The target is an mRNA interferase from Alkalibacterium, with the sequence MSIPESGDIILVSLDPTKGHEQGGYRPCLVISQTYYNKRVNMCVVLPITHSKKGYPFEVELPSSLKTDGVILTDSINTIDIKARSFKIIETVPDKLLNKCRNNVSKLLGT

The starting binder is a nanobody, numbered here sequentially along its chain: DVQLVESGGGLVQPGGSLRLSCAASESISGGWALAWYRQGPGEQRELVAVIILDDSTDYADSVKGRFTISRDNAKNMVYLLMSNLRPEDTAVYYCNRDPDEPWGQGTQVTVSS

Predicted starting complex, target first:
Amino acid sequence: MSIPESGDIILVSLDPTKGHEQGGYRPCLVISQTYYNKRVNMCVVLPITHSKKGYPFEVELPSSLKTDGVILTDSINTIDIKARSFKIIETVPDKLLNKCRNNVSKLLGT
Amino acid sequence: DVQLVESGGGLVQPGGSLRLSCAASESISGGWALAWYRQGPGEQRELVAVIILDDSTDYADSVKGRFTISRDNAKNMVYLLMSNLRPEDTAVYYCNRDPDEPWGQGTQVTVSS
């Protein structure tokens, strides 16, 4: 089984929650270190959406990628790799990954 | 933005079959999944079937073995073949790629004797 690595976009099977979120697959950018992901079988991800609202923490995906939309760098999620269905779609350029990590750092005050 | 329009619903007897169609206004990018959802009276919308670019599929437990999702990329179409229909399959059916985008009107499926 492949482990999601830093900079991977994965399609993650989301569990439906009653009264909240509908199920389905959503692309997410993996921002946690590959070393961490392998050690704990978890990864930290940022969801991708087509709903562009112009918020400062939205980062557009370049047209060179298979996945389109914006990365929500203020919506930090942890995914249990063993508990969730996922597929690794592509890996983003390091410059994009670093931009997203920098936004997360700004959010956290570091 | 991509518009997705559902059709093919109707009234059918238990044990019957229907094929739902979903027409996309343009090509769907390969990084996203396409899915059918349904919403019964007074219920929340629930995932029924999903298909991704490599044609991998997944289904809700309640429809496994009875429903088949498929796509025709050349026509920008997604289909849901429903077999052995039951009264509990009665719902408005929607197709969608991203729940954050506007939902279509859906197509009503009614299964009654």

All structures and effects on binding below are a model's predictions, presumably reasonable but not measured.

The first variant changes the binder's Ala33 to Ser in CDR1 and Arg97 to Ser in CDR3. Ala33 grazes the target's Leu11 and Tyr25, while Arg97 packs against and hydrogen-bonds to the target's His50. The pair renders the binder neither more nor less potent in its predicted binding, and the starting design remains the current lead. Ser33 packs on Leu11, but Ser97 gives up His50 and only brushes Tyr25. Elsewhere, the binder's Tyr37 gains contact with the target's Gly24, and its Leu47 and Asp58 with Tyr25, which may offset the loss.

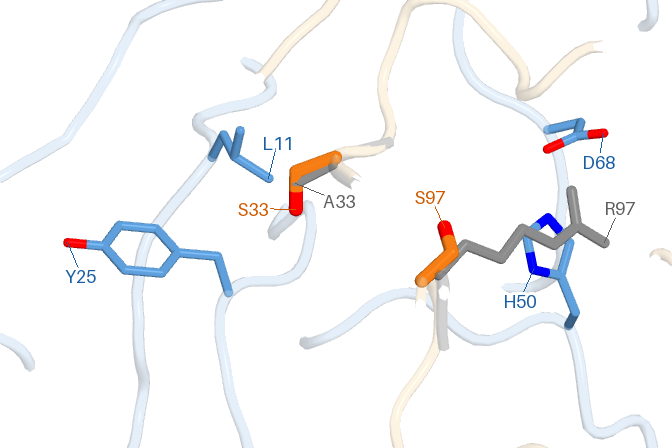
Arg97 to Ser and Ala33 to Ser near the target's Leu11, Tyr25, His50 and Asp68, with old side chains gray, new ones orange and target residues blue. Each close-up shows one of several predicted models, with close polar atoms joined by dashes; the text counts only contacts that most of the models share.

The next variant combines Gly31 to Ile in CDR1 with Asp54 to Asn in CDR2. Gly31 lightly touches the target's Leu11, Pro27, Lys66, Thr67 and Ile89, and Asp54 forms a salt bridge with its Lys87. According to the structural model, these mutations greatly decrease binding, leaving no reliable pose. Isoleucine may crowd a space that suits glycine, and asparagine removes a charge pairing. Either could be responsible.

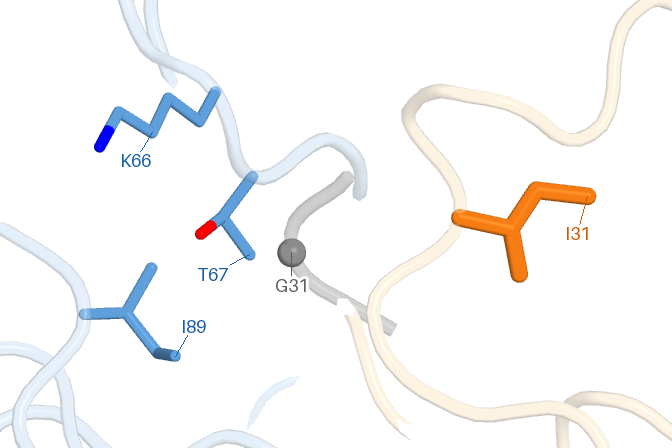
Gly31 to Ile, overlaid on the earlier design's pose, with the target's Lys66, Thr67 and Ile89.

Consider Gly31 to Asp together with Asp100 to Ser. In CDR3, Asp100 makes a salt bridge to the target's Arg26 and a hydrogen bond to its Thr49. This combination tends to worsen predicted binding severely, and the model cannot place the binder with confidence. Serine cannot balance the charge of Arg26, while aspartate at 31 brings bulk and charge to a partly nonpolar patch.

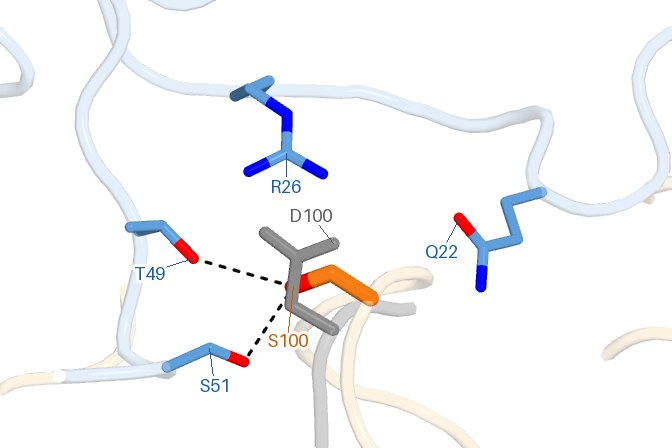
Asp100 to Ser, with the target's Gln22, Arg26, Thr49 and Ser51.

Another variant pairs Gly31 to Gln with Ser56 to Asn, replacing a CDR2 hydroxyl that hydrogen-bonds to the target's Lys87. With these mutations, the modelled complex seems far more loosely bound, and its geometry is uncertain. Nonpolar, acidic and neutral polar replacements of Gly31 have now fared alike, suggesting a need for glycine's small size or backbone freedom. Each came with a second mutation, however.

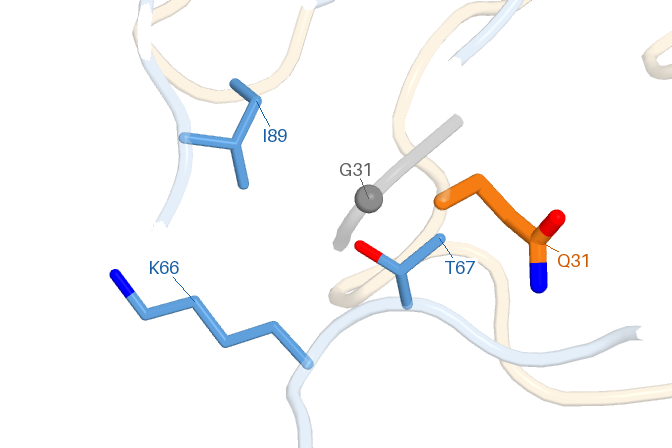
Gly31 to Gln, superimposed on the earlier pose, with the target's Lys66, Thr67 and Ile89.

Asp98 to Ser is tested alone. This CDR3 aspartate forms a salt bridge with the target's Arg26, packs on its His50, and hydrogen-bonds to both the side chain and backbone of that histidine. Following the mutation, the complex is predicted to be much less stable, with no dependable arrangement. Serine is shorter and uncharged, so it probably cannot hold Arg26 and His50 at once.

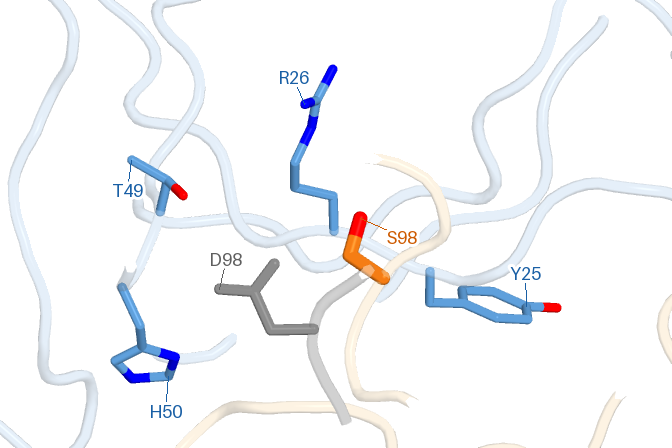
Asp98 to Ser, with the target's Tyr25, Arg26, Thr49 and His50.

In CDR1, Gly30 to Tyr accompanies Trp32 to Arg. Gly30 just reaches the target's Lys66. Trp32 lies against the target's Pro27, Ile48, Thr49 and His50, and hydrogen-bonds to His50 and to the side chain and backbone of Asp68. The changes render the binder far less potent in the prediction, and no clear binding mode emerges. Arginine can donate hydrogen bonds but likely substitutes poorly for the broad indole ring. The bulky tyrosine may also contribute.

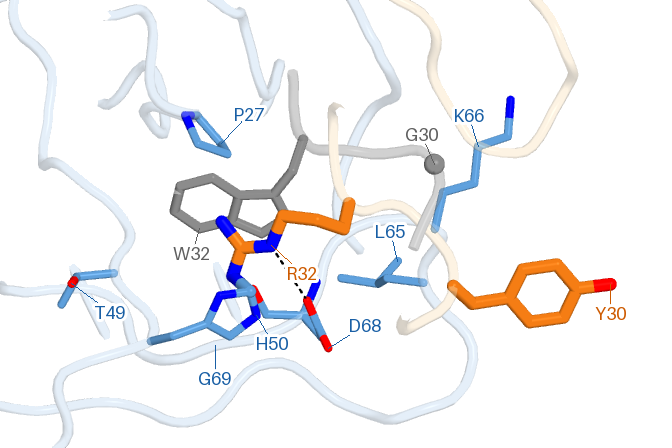
Trp32 to Arg and Gly30 to Tyr, with target residues including Pro27, His50, Lys66 and Asp68.

Next come Ser29 to Ala in CDR1 and Leu53 to Gly in CDR2. Ser29 hydrogen-bonds to the backbone of the target's Lys66, whereas Leu53 has no persistent contact. According to the structural model, the pair increases binding, and this variant becomes the current lead. Ala29 packs on the target's Asp68, and Gly53 stays clear of the target. The binder's Gly30 now makes a backbone-to-backbone hydrogen bond with Lys66 and its Ile52 gains packing on Tyr25, although Asp54 loses its salt bridge to Lys87. The loops may be settling into a better fit, but neither mutation can be credited alone.

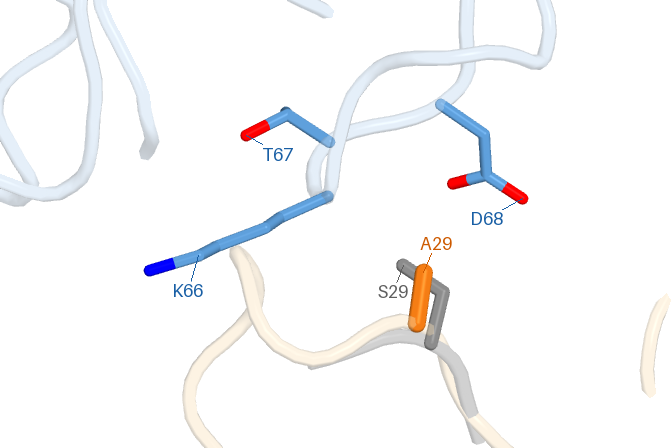
Ser29 to Ala, with the target's Lys66, Thr67 and Asp68.

On this new lead, consider Trp32 to Ile with Asp58 to Gly. Trp32 still packs across Pro27 and Ile48 through His50 and bonds to Asp68, while Asp58 in CDR2 only skims the target's Tyr25. The mutations tend to worsen modelled binding sharply, leaving the binder's position unresolved. Isoleucine is hydrophobic, but it lacks both the area and the hydrogen-bond donor of tryptophan. That seems the likelier cause, though glycine could also loosen CDR2.

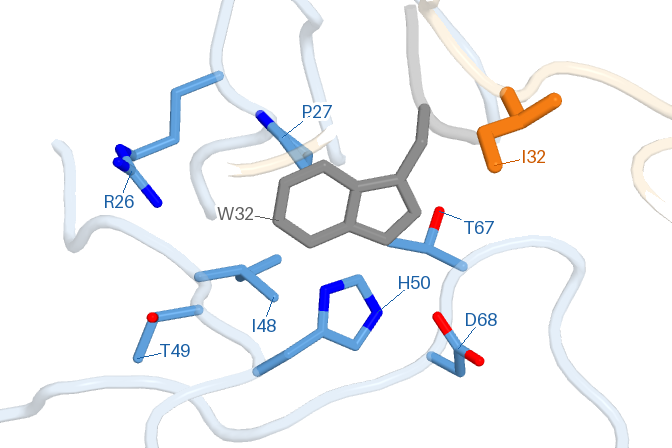
Trp32 to Ile, laid onto the earlier pose, with target residues including Pro27, Ile48, His50 and Asp68.

Gly30 to Ser alters the CDR1 residue whose backbone now bonds to the backbone of the target's Lys66. With this single mutation, the predicted complex seems more tightly bound, and the variant takes over as the current lead. Ser30 keeps the same bond and adds no contact of its own, so its contacts do not explain the gain. Serine may restrict the loop in a favorable shape.

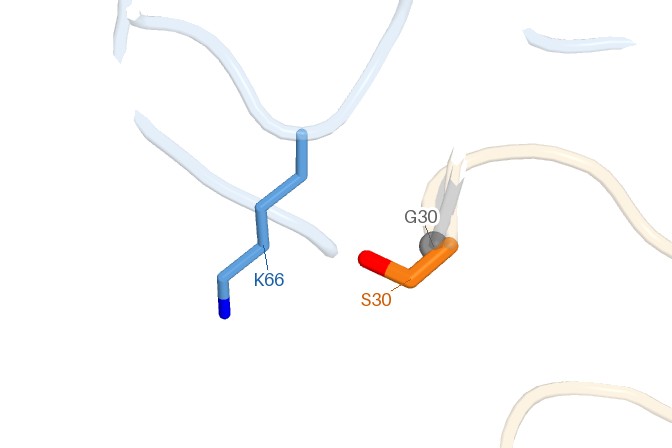
Gly30 to Ser, with the target's Lys66.

Asp98 to Ser returns, this time with Pro99 to Ser. Asp98 still links Arg26 and His50, and Pro99 sits at the fringe of the target's Leu14 and Arg26. Following these mutations, the computed complex is much less stable and has no trustworthy pose. The result matches that of Ser98 alone, so it says little about position 99.

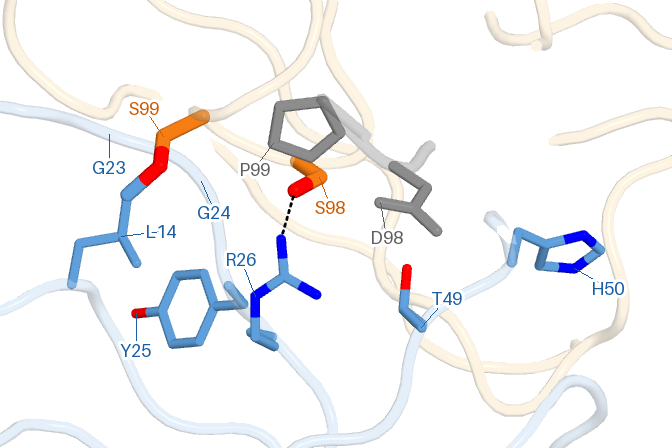
Asp98 to Ser and Pro99 to Ser, with target residues including Leu14, Arg26 and His50.

Arg97 to Gln and Asp98 to Trp replace neighboring binder residues that both pack on and hydrogen-bond to His50. They render the binder far less potent by prediction, without a convincing docking arrangement. Since an earlier variant tolerated serine at 97, suspicion falls mainly on Trp98, which has no negative charge to offer Arg26.

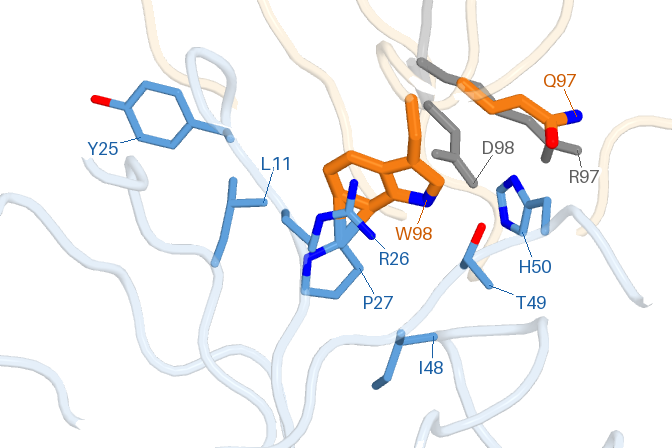
Asp98 to Trp and Arg97 to Gln, with target residues including Tyr25, Arg26 and His50.

The same His50 partners are next changed by Arg97 to Tyr and Asp98 to Leu. According to the structural model, binding decreases greatly, and the complex is poorly defined. Leucine resembles aspartate in shape, but its side chain forms neither salt bridges nor hydrogen bonds, so filling the space is probably insufficient. The tyrosine's effect cannot be separated.

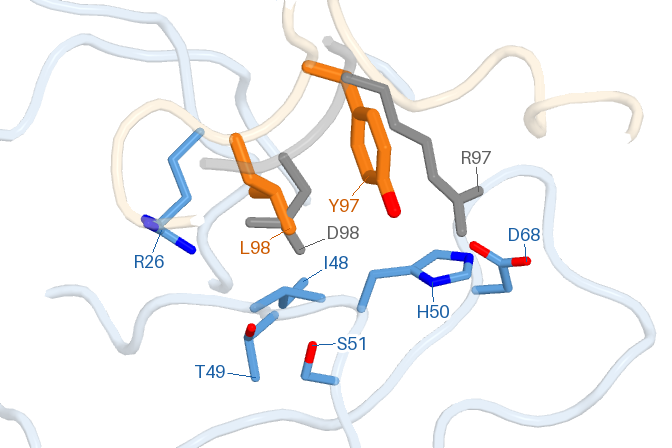
Asp98 to Leu and Arg97 to Tyr, with target residues including Arg26, Thr49 and His50.

Consider now Gly31 to Ile with Ser56 to Leu. In the current lead, Gly31 bonds backbone to backbone with the target's Lys66, and Ser56 both packs on and hydrogen-bonds to Lys87. The pair tends to worsen predicted binding markedly, and the model finds no credible pose. A branched side chain at 31 may push CDR1 away from Lys66, while leucine at 56 removes the hydroxyl that meets Lys87.

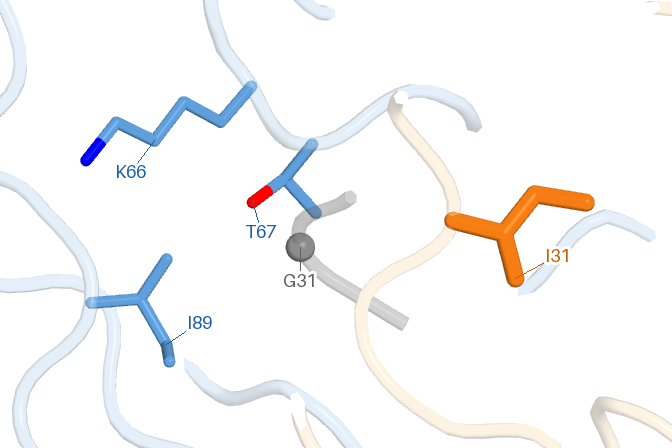
Gly31 to Ile, placed on the earlier design's pose, with the target's Lys66, Thr67 and Ile89.

Asp100 to Asn swaps a carboxylate for an amide where the binder meets the target's Arg26 and Thr49. With this mutation alone, the modelled complex seems far more loosely bound, and its orientation is in doubt. Asparagine has almost the same size and can still hydrogen-bond, which points to the negative charge as the important feature. Ser100 lacked that charge too.

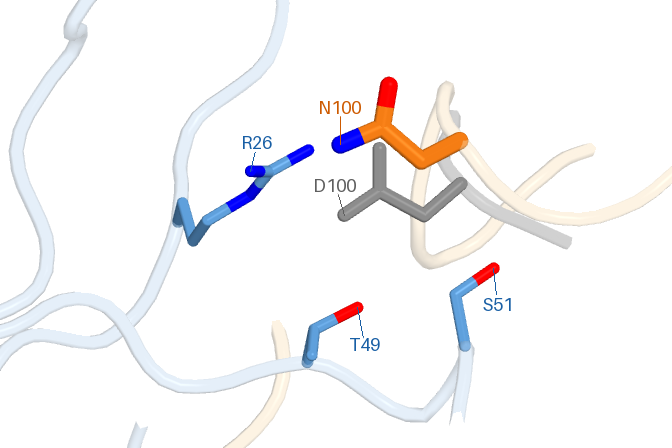
Asp100 to Asn, with the target's Arg26, Thr49 and Ser51.

Another CDR3 variant joins Asp98 to Leu, at the link between Arg26 and His50, with Glu101 to Tyr, whose original side chain packs on His50. Following these mutations, the complex is expected to be much less stable, and no firm pose is obtained. Losing the carboxylate at 98 could account for this, leaving the preference at 101 unknown.

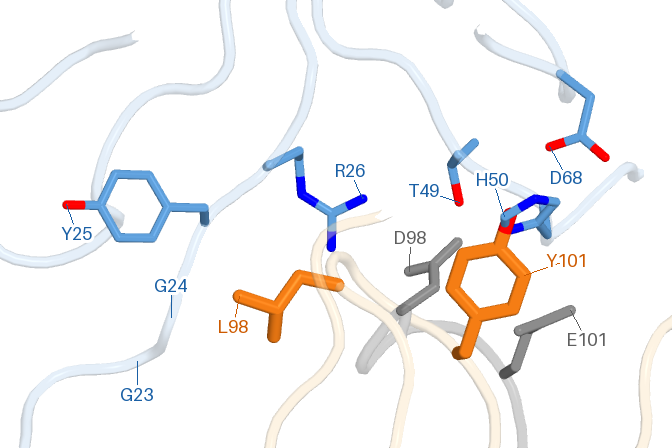
Asp98 to Leu and Glu101 to Tyr, overlaid on the earlier pose, with target residues including Arg26 and His50.

Asp98 to Tyr and Asp100 to Glu change both of the binder's salt-bridge partners for Arg26. Together they render the binder far less potent in the model, which cannot settle on a placement. Glutamate preserves the charge at 100 with a longer reach, but tyrosine removes it at 98. The latter may well suffice, so Glu100 cannot be judged separately.

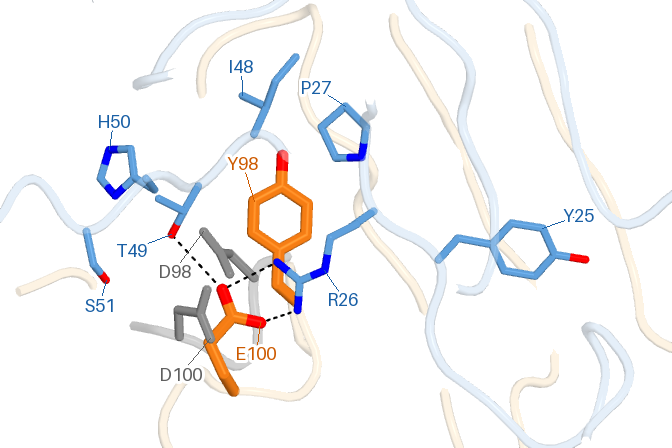
Asp98 to Tyr and Asp100 to Glu, with target residues including Arg26, Thr49 and His50.

Asp58 to Glu in CDR2 is combined with Pro99 to Thr in CDR3. Asp58 has no lasting target contact in the current lead, and Pro99 only brushes Leu14 and Arg26. According to the structural model, the mutations increase binding, and both carry forward into a new current lead. Glu58 packs on and hydrogen-bonds to the target's Tyr25, plausibly thanks to its extra methylene. Thr99 hydrogen-bonds to Arg26, with the flanking aspartates retained. Either or both may supply the gain.

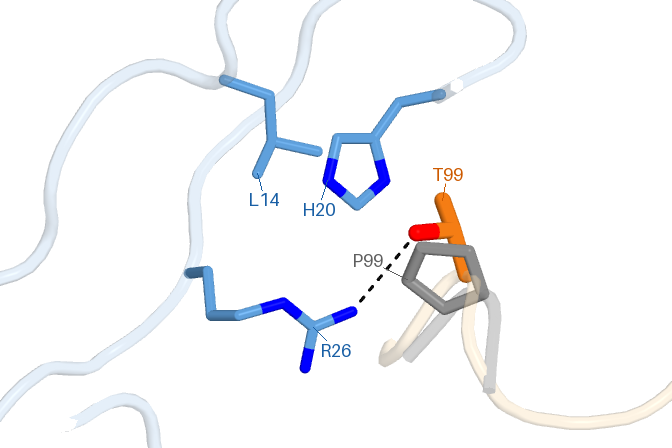
Pro99 to Thr, with the target's Leu14, His20 and Arg26.

Trp32 to His is paired with Ile52 to Tyr. Trp32 holds its original contacts and now also packs on the target's Thr67, while Ile52 in CDR2 rests against Leu11, Tyr25 and Lys87. With these mutations, the predicted complex seems far more loosely bound and lacks a well-defined pose. Histidine offers a ring and a donor but covers less surface than tryptophan, and tyrosine may be too large for the space Ile52 occupies.

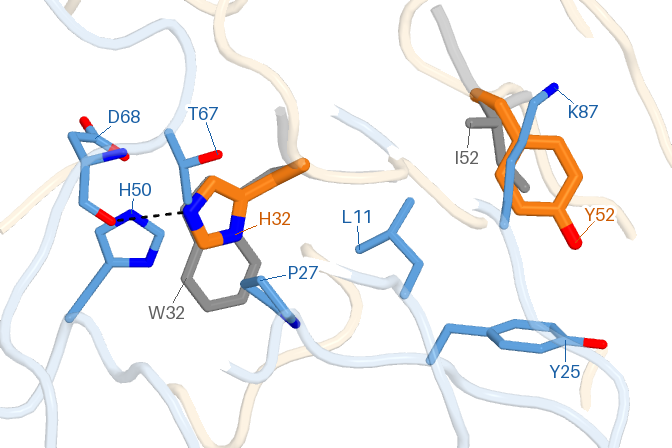
Trp32 to His and Ile52 to Tyr, with target residues including Leu11, Tyr25, His50, Asp68 and Lys87.

The best design overall carries Ser29 to Ala, Gly30 to Ser, Leu53 to Gly, Asp58 to Glu and Pro99 to Thr. It is predicted to bind far better than the starting nanobody, with a confidently modelled interface. Its sequence is DVQLVESGGGLVQPGGSLRLSCAASESIASGWALAWYRQGPGEQRELVAVIIGDDSTEYADSVKGRFTISRDNAKNMVYLLMSNLRPEDTAVYYCNRDTDEPWGQGTQVTVSS

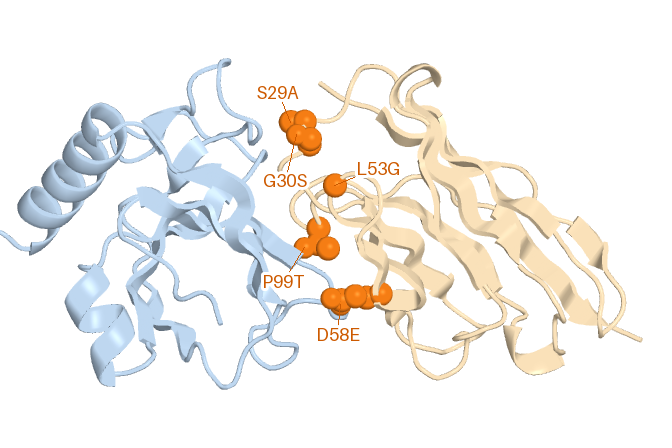
The final complex, with the target pale blue, the binder pale orange and side chains that differ from the start as orange spheres.

The predictions favor a binder that meets the target's Arg26 with negative charge. Aspartates at binder positions 98 and 100 have the clearest support, since a single neutral replacement of either is very costly in the model. They also engage the target's His50 and Thr49, respectively, and a threonine between them can add a hydrogen bond to Arg26. The binder's Arg97 and Glu101 contact His50 too, though Arg97 appears replaceable in at least one setting.

In CDR1, the predictions favor tryptophan at 32, spanning the target's Pro27, Ile48, Thr49 and His50 and bonding to Asp68. Before it they favor the small residues Ala29, Ser30 and Gly31, the latter two bonding to the backbone of the target's Lys66. Replacing Gly31 or Trp32 appears best avoided, although both were changed only in paired mutations.

Around the target's Tyr25, Leu11 and Lys87, the favored design offers aliphatic packing from Val50 and Ile52 and hydrogen bonds from Ser56 and Glu58, while framework Tyr37 and Leu47 cover the target's Gly23 and Gly24. The predicted gains come from modest changes around these contacts, with the CDR3 aspartates and the tryptophan left in place.